# Design review: a helical minibinder against a Ty3 capsid-like domain from *Phytophthora fragariae*

The most distinctive residue of this site is a tryptophan in a loop, next to a valine and close to a helix that offers more greasy surface. The target is the Ty3 transposon capsid-like protein domain-containing protein from *Phytophthora fragariae*, and the binder is a 63-residue minibinder. Every structure here is a computer model, and every effect on binding is an estimate that no experiment has yet tested.

Target sequence: MPTATPPLAPVRRHKRKKLWIDDFRGTAEESVEAWLATAPQEVQRQLALDGEVWTSEELYYGATAHLKGAASKWLIGISETLDSSERTFEQLTRKMRRKYGRRDNTWQIQQRLAKRVQQPGERPSDFADSLTDIGFGKRVLAESYVEAFLNGINNEVTATQVRTAKPQTLEEAVQIAVDKCGEYGEGRKITD

Starting binder sequence: MKKFTKKQEEKLKLILLLIALYYESIVYDLENSGGDDGNSKAIEAHIKQIKELAEMFIKIANQ

Predicted complex (target, then binder):
């Protein structure tokens, strides 16, 4: 069963080189470092198995073919000002780390912290523990935890009193909430 | 002094590029580590990859 039209010109036996890696869309759930690592790993695999050689410029084009969504739009925006000498994978790596590196480590975690809200009956200390669990094993600034705590408290009076005291650490913020606000420090109860 | 063929030079240059890319990843991870176990495992993987590339370099250079 024929599946394609026959070629009208001499048959090309070489296929365009492909980089078999995942797409990168620039979302908060994606790690730019994890994605950037996939390109040299795939090139190394092709070299070891097939003897395939990539130049840095070929790797640039092979990798950028996998930028989608917001990352594709970002690439278009910067491409208008790139010299041909800047179309290398090394330069792509540096630019992507600049654009997405902080976002990969900070923005994802900040979004998860911002979404966490004190639940009914949840003690301030338990709420704070849940915030530290979100940041476990990551570089999260003390001020980020404090801000997430204050924004997630479901009692505006408590949040205002803790904010006024200007705590520098999450532990300090929790202590103030417990000491100064008692009943107001807990999440709103469903029954009482 | 040994001369490398054009094909050997291309492969050796690619190996050096890959080593440089893994090196930059390690430096980035070290500069941005806050005790993250994931970063430590990524660094170990990149070191292993550099070792494999160095072995490949030596194999090609001795041909």
């Amino acid at each position: 069963m024929p599946t394609a039209t026959p070629p009208l010109a001499p048959v090309r036996r070489h296929k365009r080189k492909k980089l078999w890696i995942d797409d990168f869309r620039g979302t908060a759930e994606e790690s730019v470092e994890a994605w950037l690592a996939t390109a040299p790993q795939e090139v190394q695999r092709q070299l070891a198995l097939d003897g395939e050689v990539w130049t840095s410029e070929e790797l640039y084009y092979g990798a950028t073919a996998h930028l989608k969504g917001a990352a594709s739009k970002w690439l278009i925006g910067i491409s208008e000002t790139l010299d041909s000498s800047e179309r290398t994978f090394e330069q792509l790596t540096r630019k992507m780390r600049r654009k997405y590196g902080r976002r990969d480590n900070t923005w994802q975690i900040q979004q998860r912290l911002a979404k966490r809200v004190q639940q009914p009956g949840e003690r301030p200390s338990d709420f704070a523990d849940s915030l530290t669990d979100i940041g476990f094993g990551k570089r999260v600034l003390a001020e980020s935890y404090v801000e997430a705590f204050l924004n997630g408290i479901n009692n505006e009076v408590t949040a205002t009193q803790v904010r006024t005291a200007k705590p520098q650490t999450l532990e300090e913020a929790v202590q103030i909430a417990v000491d100064k606000c008692g009943e107001y420090g807990e999440g709103r109860k469903i029954t009482d | 002094m040994k001369k490398f063929t054009k094909k050997q030079e291309e492969k050796l240059k690619l190996i050096l590029l890959l080593i440089a890319l893994y090196y930059e990843s390690i430096v980035y991870d070290l500069e941005n580590s806050g005790g993250d176990d994931g970063n430590s495992k990524a660094i170990e993987a990149h070191i292993k990859q550099i070792k494999e590339l160095a072995e490949m370099f030596i194999k090609i250079a001795n041909q």

That tryptophan is W54. With V53 and the helix residues V43 and L47, it forms a hydrophobic patch. P40, Q41 and Q44 continue the same helix, while F89, E90, R94 and R97 line another, where charge matters more.

The binder's helix 1 supplied most of the starting contacts. L14 sat in the W54 patch, with K11 and I15 against L47. L18 met P40, V43 and Q44, L17 met S56 and E90, and L21 met F89. Y22 lay by P40 and Q41, E24 paired with R94, and Y28 rested near E33 and R97. Helix 2 added L53 against Q44 and M56 against L47.

Each candidate below changed the incumbent, meaning the best design so far, which at first was the starting design.

## 1. L17P

The first candidate carried one edit, L17P, in the middle of helix 1. It was a far poorer predicted binder, so the starting design remained the incumbent. L17 had lain against the target's S56 and E90; with P17, the model no longer placed the binder with any confidence. Proline disrupts helices, which probably explains the damage.

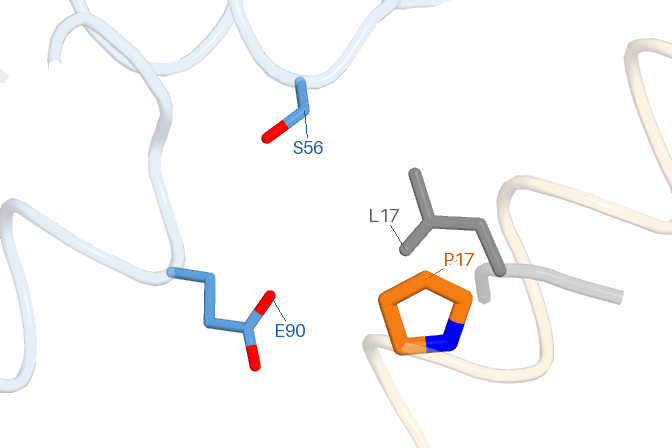
Close-up of L17P with the target's S56 and E90, showing the old side chain in gray, the new one in orange and the target's residues in blue. Throughout, dashed lines are the polar contacts of just the one model drawn; the discussion ignores those that don't recur across predictions.

## 2. Y22F and G38A

This candidate paired Y22F, on helix 1, with G38A, at the start of helix 2. It scored above the starting design and became the incumbent. Y22 had touched P40 and Q41 and hydrogen-bonded to Q44 and to the backbone of P40 and Q41. F22 kept the contact with P40 and Q41 but lost every one of those hydrogen bonds. Position 38 had no steady target contact before or after, though L21 now also reached P40. The contacts alone do not explain the gain. Alanine suits a helix better than glycine, so G38A may have helped, but the two edits were never separated.

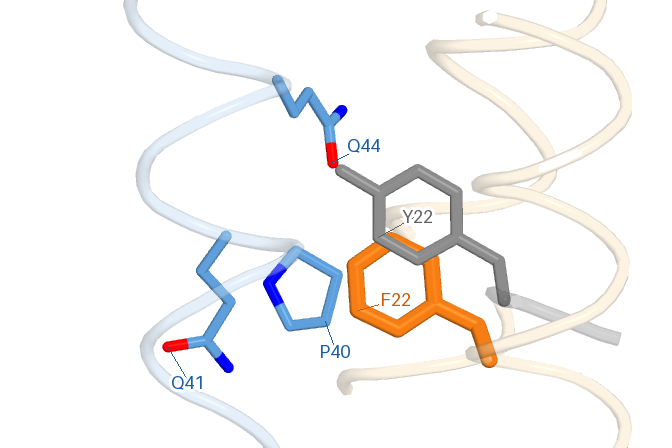
Close-up of Y22F beside the target's P40, Q41 and Q44.

## 3. L14I and N32E

Here L14I, at the W54 patch, came together with N32E, near the end of helix 1. The result was a large predicted loss, and the incumbent was kept. I14 touched the same four target residues as L14 had: V43, L47, V53 and W54. N32 had made only fleeting contact with N105 and K138, whereas E32 formed a salt bridge with K138. On paper that looks like an improvement, so the contacts do not account for the loss, and neither edit can be blamed alone.

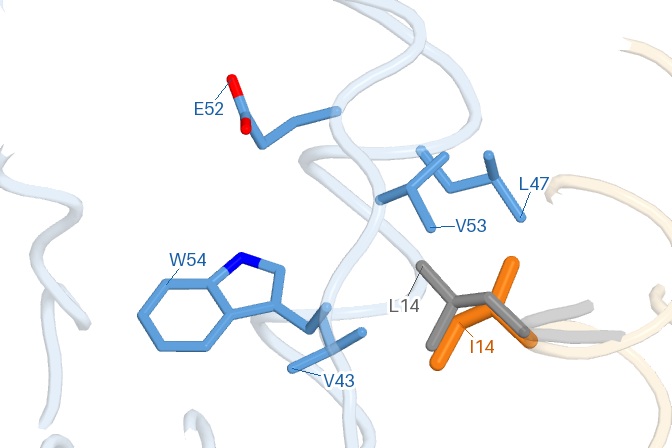
Close-up of L14I with the target's V43, L47, E52, V53 and W54.

## 4. N39D and K41R

Two edits on helix 2, N39D and K41R, made up this candidate. It scored level with the incumbent, which stayed in place. N39 had brushed the target's G137, and D39 held no steady contact. Neither K41 nor R41 touched the target steadily. With so little interface involved, a flat result is unsurprising.

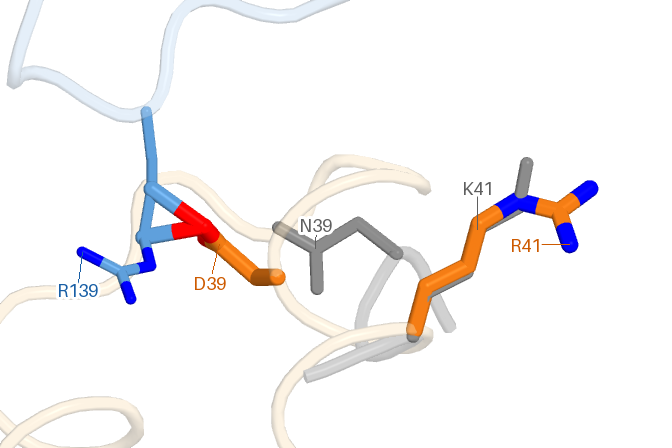
Close-up of N39D and K41R near the target's R139, with the old binder laid onto the new pose.

## 5. L14Q

L14Q put a polar side chain into the W54 patch as a single edit. The candidate scored far below the incumbent and was dropped. Q14 still touched V43, V53 and W54, and its side chain gained a hydrogen bond to the backbone of W54, but contact with L47 was gone. Elsewhere, E10 picked up V53 and L17 lost E90. The likely reason is polarity: an amide is a poor substitute for a greasy side chain among hydrophobic neighbors, and one hydrogen bond did not make up for it.

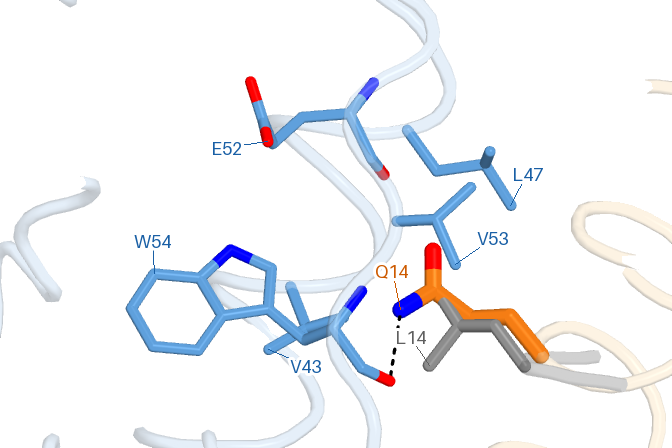
Close-up of L14Q with the target's V43, L47, E52, V53 and W54.

## 6. Y28W and A42Y

This candidate combined Y28W, late in helix 1, with A42Y on helix 2. It was a poorer predicted binder, and the incumbent stood. W28 rested against E33 and R97 just as Y28 had. A42 had touched nothing steadily, while Y42 found the target's F136. Nothing in these contacts explains the loss, and the pair leaves open which edit was responsible.

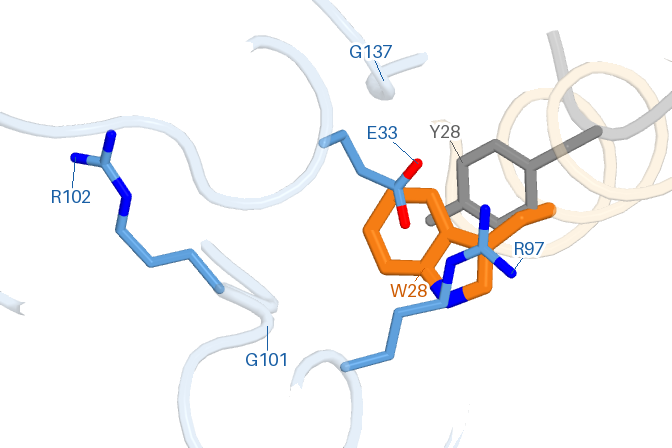
Close-up of Y28W with the target's E33, R97, G101, R102 and G137.

## 7. L21M

L21M swapped one hydrophobic side chain for another on helix 1. The candidate scored below the incumbent, which was retained. L21 had met P40 and F89; M21 kept both and added E90. The extra contact brought no predicted benefit. Methionine is the more flexible of the two, which may have counted against it.

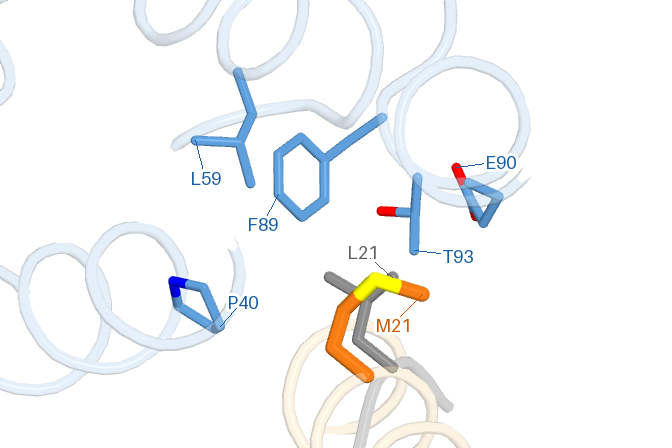
Close-up of L21M with the target's P40, L59, F89, E90 and T93.

## 8. L17G

L17G returned to the middle of helix 1 and removed the side chain altogether. It brought a predicted loss, and the incumbent was unchanged. L17's contacts with S56 and E90 disappeared, the binder shifted in its modeled pose, and L14 lost its hold on W54. The simplest inference is that glycine, with no side chain, left the space beside S56 unfilled.

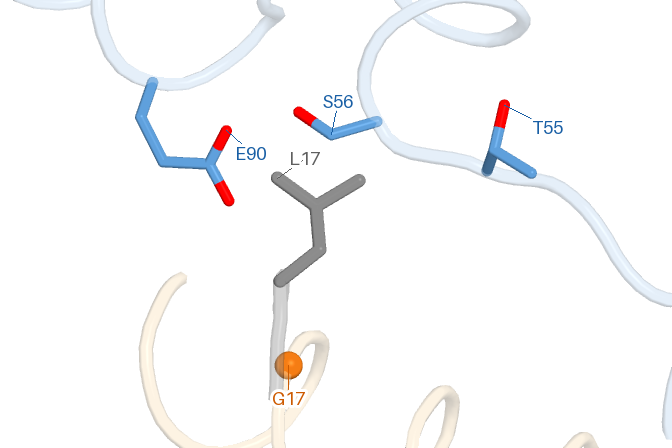
Close-up of L17G with the target's T55, S56 and E90.

## 9. K11N

At position 11, near the start of helix 1, K11N replaced a long charged side chain with a short neutral one. The candidate scored below the incumbent and was not carried forward. K11 had lain along L47, but N11 only grazed L47 and V53. Asparagine is probably too short to cover L47 from here.

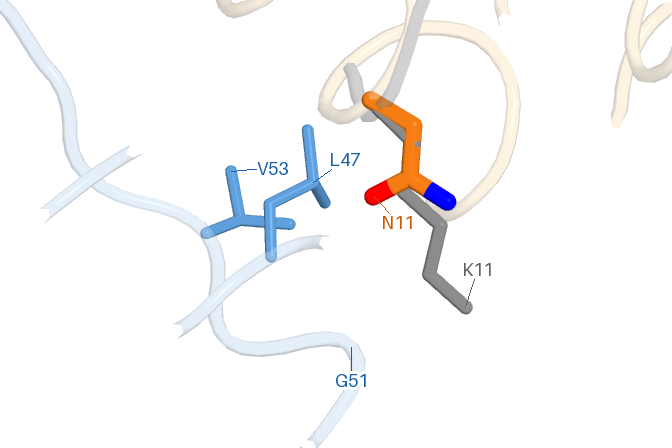
Close-up of K11N with the target's L47, G51 and V53.

## 10. E24Q and Y28H

Both edits in this candidate, E24Q and Y28H, faced the charged part of the site. It came out about even with the incumbent, which was kept. E24 had formed a salt bridge with R94; Q24, being neutral, could not, and made only passing contact with E90 and R97. H28 stayed against E33 and R97 and gained a hydrogen bond to E33, while L21 added E90. The new contacts may have offset the lost salt bridge, though the pairing hides each edit's share.

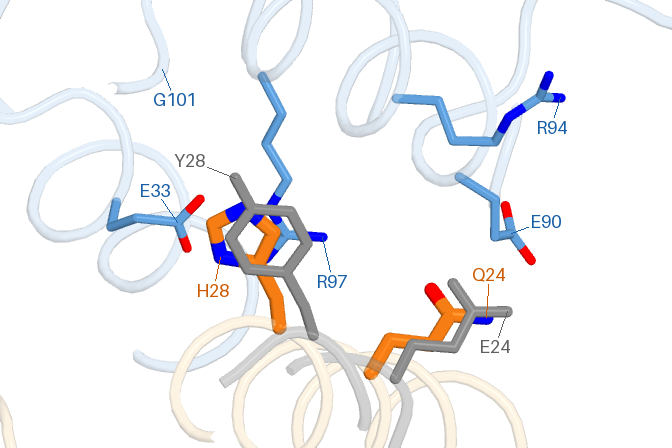
Close-up of Y28H and E24Q with the target's E33, E90, R94, R97 and G101.

## 11. M56L

M56L was a single edit on helix 2, opposite the target's L47. Its score was about the same as the incumbent's, so nothing changed. M56 had touched L47 and A48, while L56 kept only L47. The pose moved a little, and E52 lost its hydrogen bond to Q44. Both side chains are hydrophobic and cover L47, which may be what matters most here.

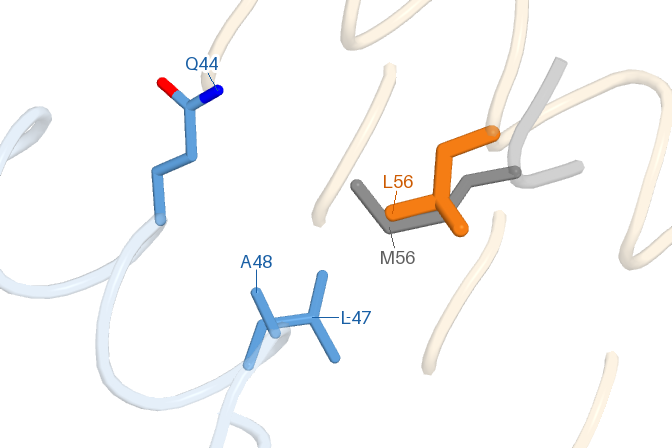
Close-up of M56L with the target's Q44, L47 and A48.

## 12. Q49H

Q49H was also a lone edit on helix 2, facing Q41 and Q44. The candidate was a better predicted binder and became the new incumbent, now carrying Y22F, G38A and Q49H. Q49 had made only slight contact with Q41 and Q44. H49 settled against both and hydrogen-bonded to Q44. A ring that can also hydrogen-bond plausibly suits these two polar side chains.

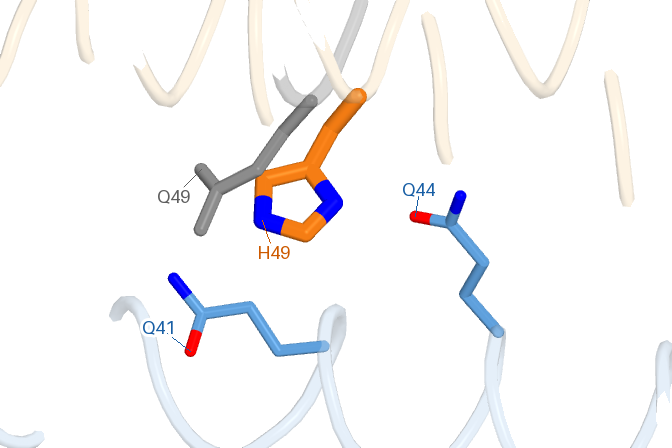
Close-up of Q49H with the target's Q41 and Q44.

## 13. I15V and L17M

I15V and L17M, both on helix 1, were tried together. The candidate matched the incumbent without passing it, and was set aside. V15, a smaller side chain, only skimmed L47, where I15 had rested firmly. M17 kept L17's contact with S56. The model seems to tolerate the pair, but it cannot say whether one edit masked the other.

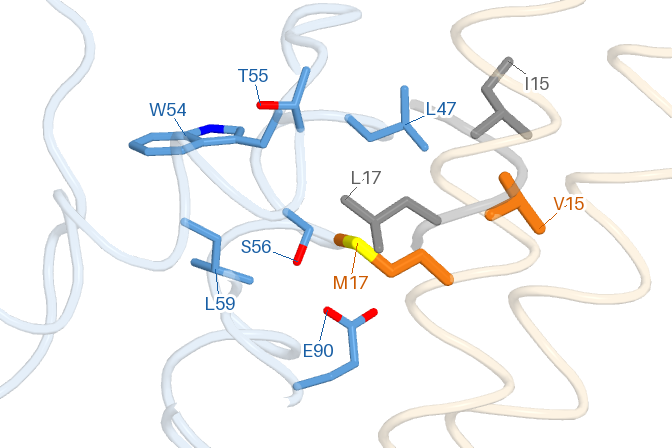
Close-up of L17M and I15V with the target's L47, W54, T55, S56, L59 and E90.

## 14. K11L

K11L made position 11 hydrophobic. This was a predicted loss, and the incumbent remained. L11 lay against V53 instead of L47. As with K11N, the firm contact with L47 was lost, so lysine's length may matter more here than added greasiness.

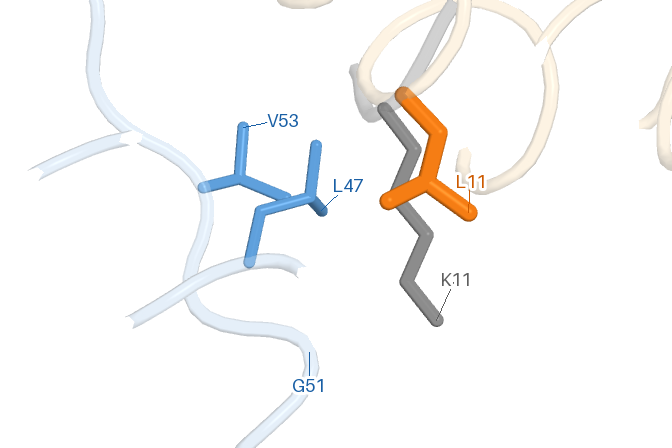
Close-up of K11L with the target's L47, G51 and V53.

## 15. L17W

L17W placed a large aromatic side chain in the middle of helix 1. The candidate scored on a par with the incumbent, which held its place. W17 reached T55, S56, L59 and E90, with a hydrogen bond to E90. The pose shifted, however: E24 gained a salt bridge with R97 and L21 gained E90, but L14 let go of W54 and L21 of P40. The gains and losses may have cancelled out, the bulk of tryptophan being paid for elsewhere.

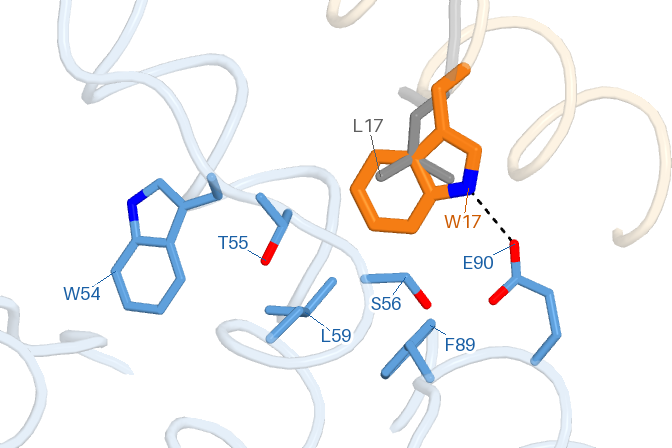
Close-up of L17W with the target's W54, T55, S56, L59, F89 and E90.

## 16. G34D and K48R

This candidate joined G34D, in the loop between the helices, to K48R on helix 2. It ended level with the incumbent, which was kept. G34 had touched nothing steadily, while D34 formed a salt bridge with the target's R112. K48 and R48 both lacked steady contact. A salt bridge at the edge of the site may simply add little.

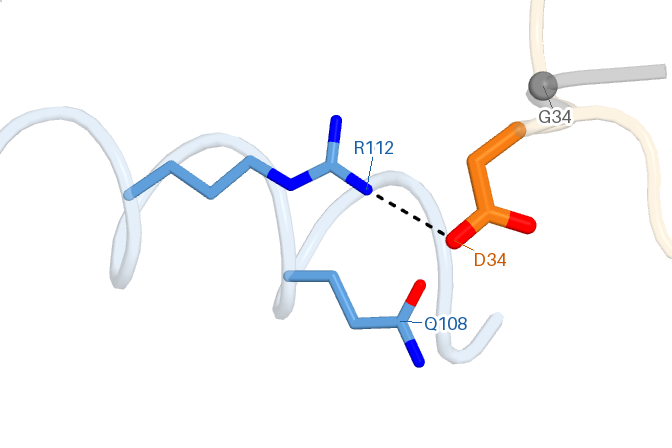
Close-up of G34D with the target's Q108 and R112, with the old binder laid onto the new pose.

## 17. L14Q

L14Q was tried again, this time on the incumbent carrying Q49H. It was again a poorer predicted binder, by a plain margin rather than a large one, and the incumbent stood. Q14 once more lost L47, kept V43, V53 and W54, and hydrogen-bonded to the backbone of W54. The same inference holds: a polar side chain fits this greasy patch badly.

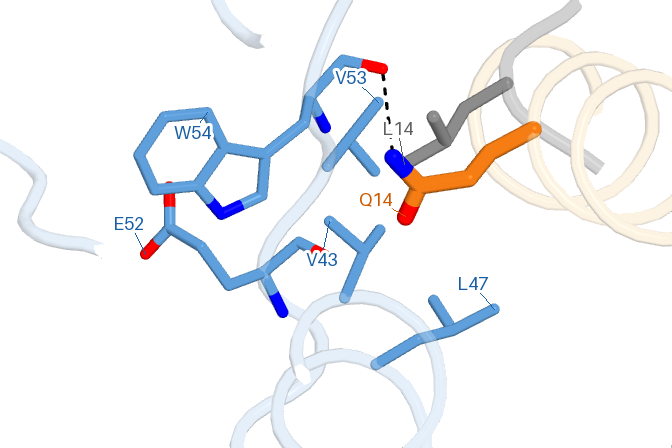
Close-up of L14Q on the later incumbent, with the target's V43, L47, E52, V53 and W54.

## The final design

The overall best was the starting design with Y22F, G38A and Q49H, a far better predicted binder than the start.

Final binder sequence: MKKFTKKQEEKLKLILLLIALFYESIVYDLENSGGDDANSKAIEAHIKHIKELAEMFIKIANQ

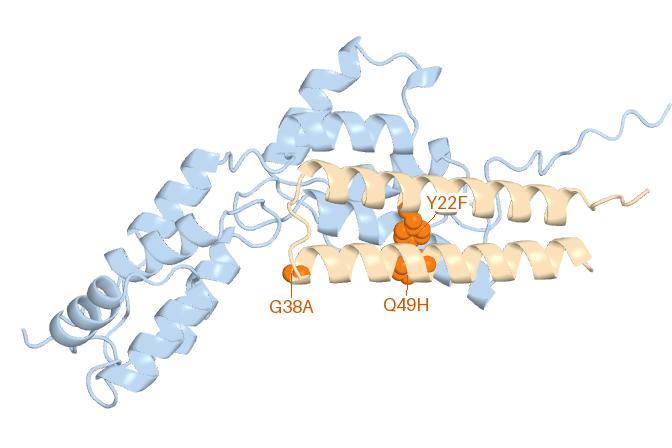
The whole final complex, with the target in pale blue, the binder in pale orange and the side chains that differ from the start as orange spheres.

## What this target wants from a binder

The predictions favor a hydrophobic helix face against V43, L47, V53 and W54, with leucine at position 14. Glutamine lost there both times, and isoleucine lost in company with N32E, so its own effect is uncertain. Position 11 favors a side chain long enough to lie along L47; lysine did so, and neither asparagine nor leucine held that contact.

Position 17 needs a real side chain that keeps the helix intact. Tryptophan held level, as did methionine alongside I15V, while glycine and proline lost. Leucine is favored over methionine at 21, and either serves at 56.

Beside Q41 and Q44, histidine at 49 is the clearest single improvement. Phenylalanine at 22 is favored only as part of a pair with G38A. Near E33, R94 and R97, the evidence is softer: E24 pairs sensibly with R94, yet losing that salt bridge alongside Y28H cost nothing overall. D29 sits close to the like-charged E33 and was never varied, so it is a reasonable place to look next.

What to avoid is polarity in the W54 patch, helix breakers in the middle of helix 1, and counting contacts as proof. Several edits gained a contact or a salt bridge without any predicted gain in binding.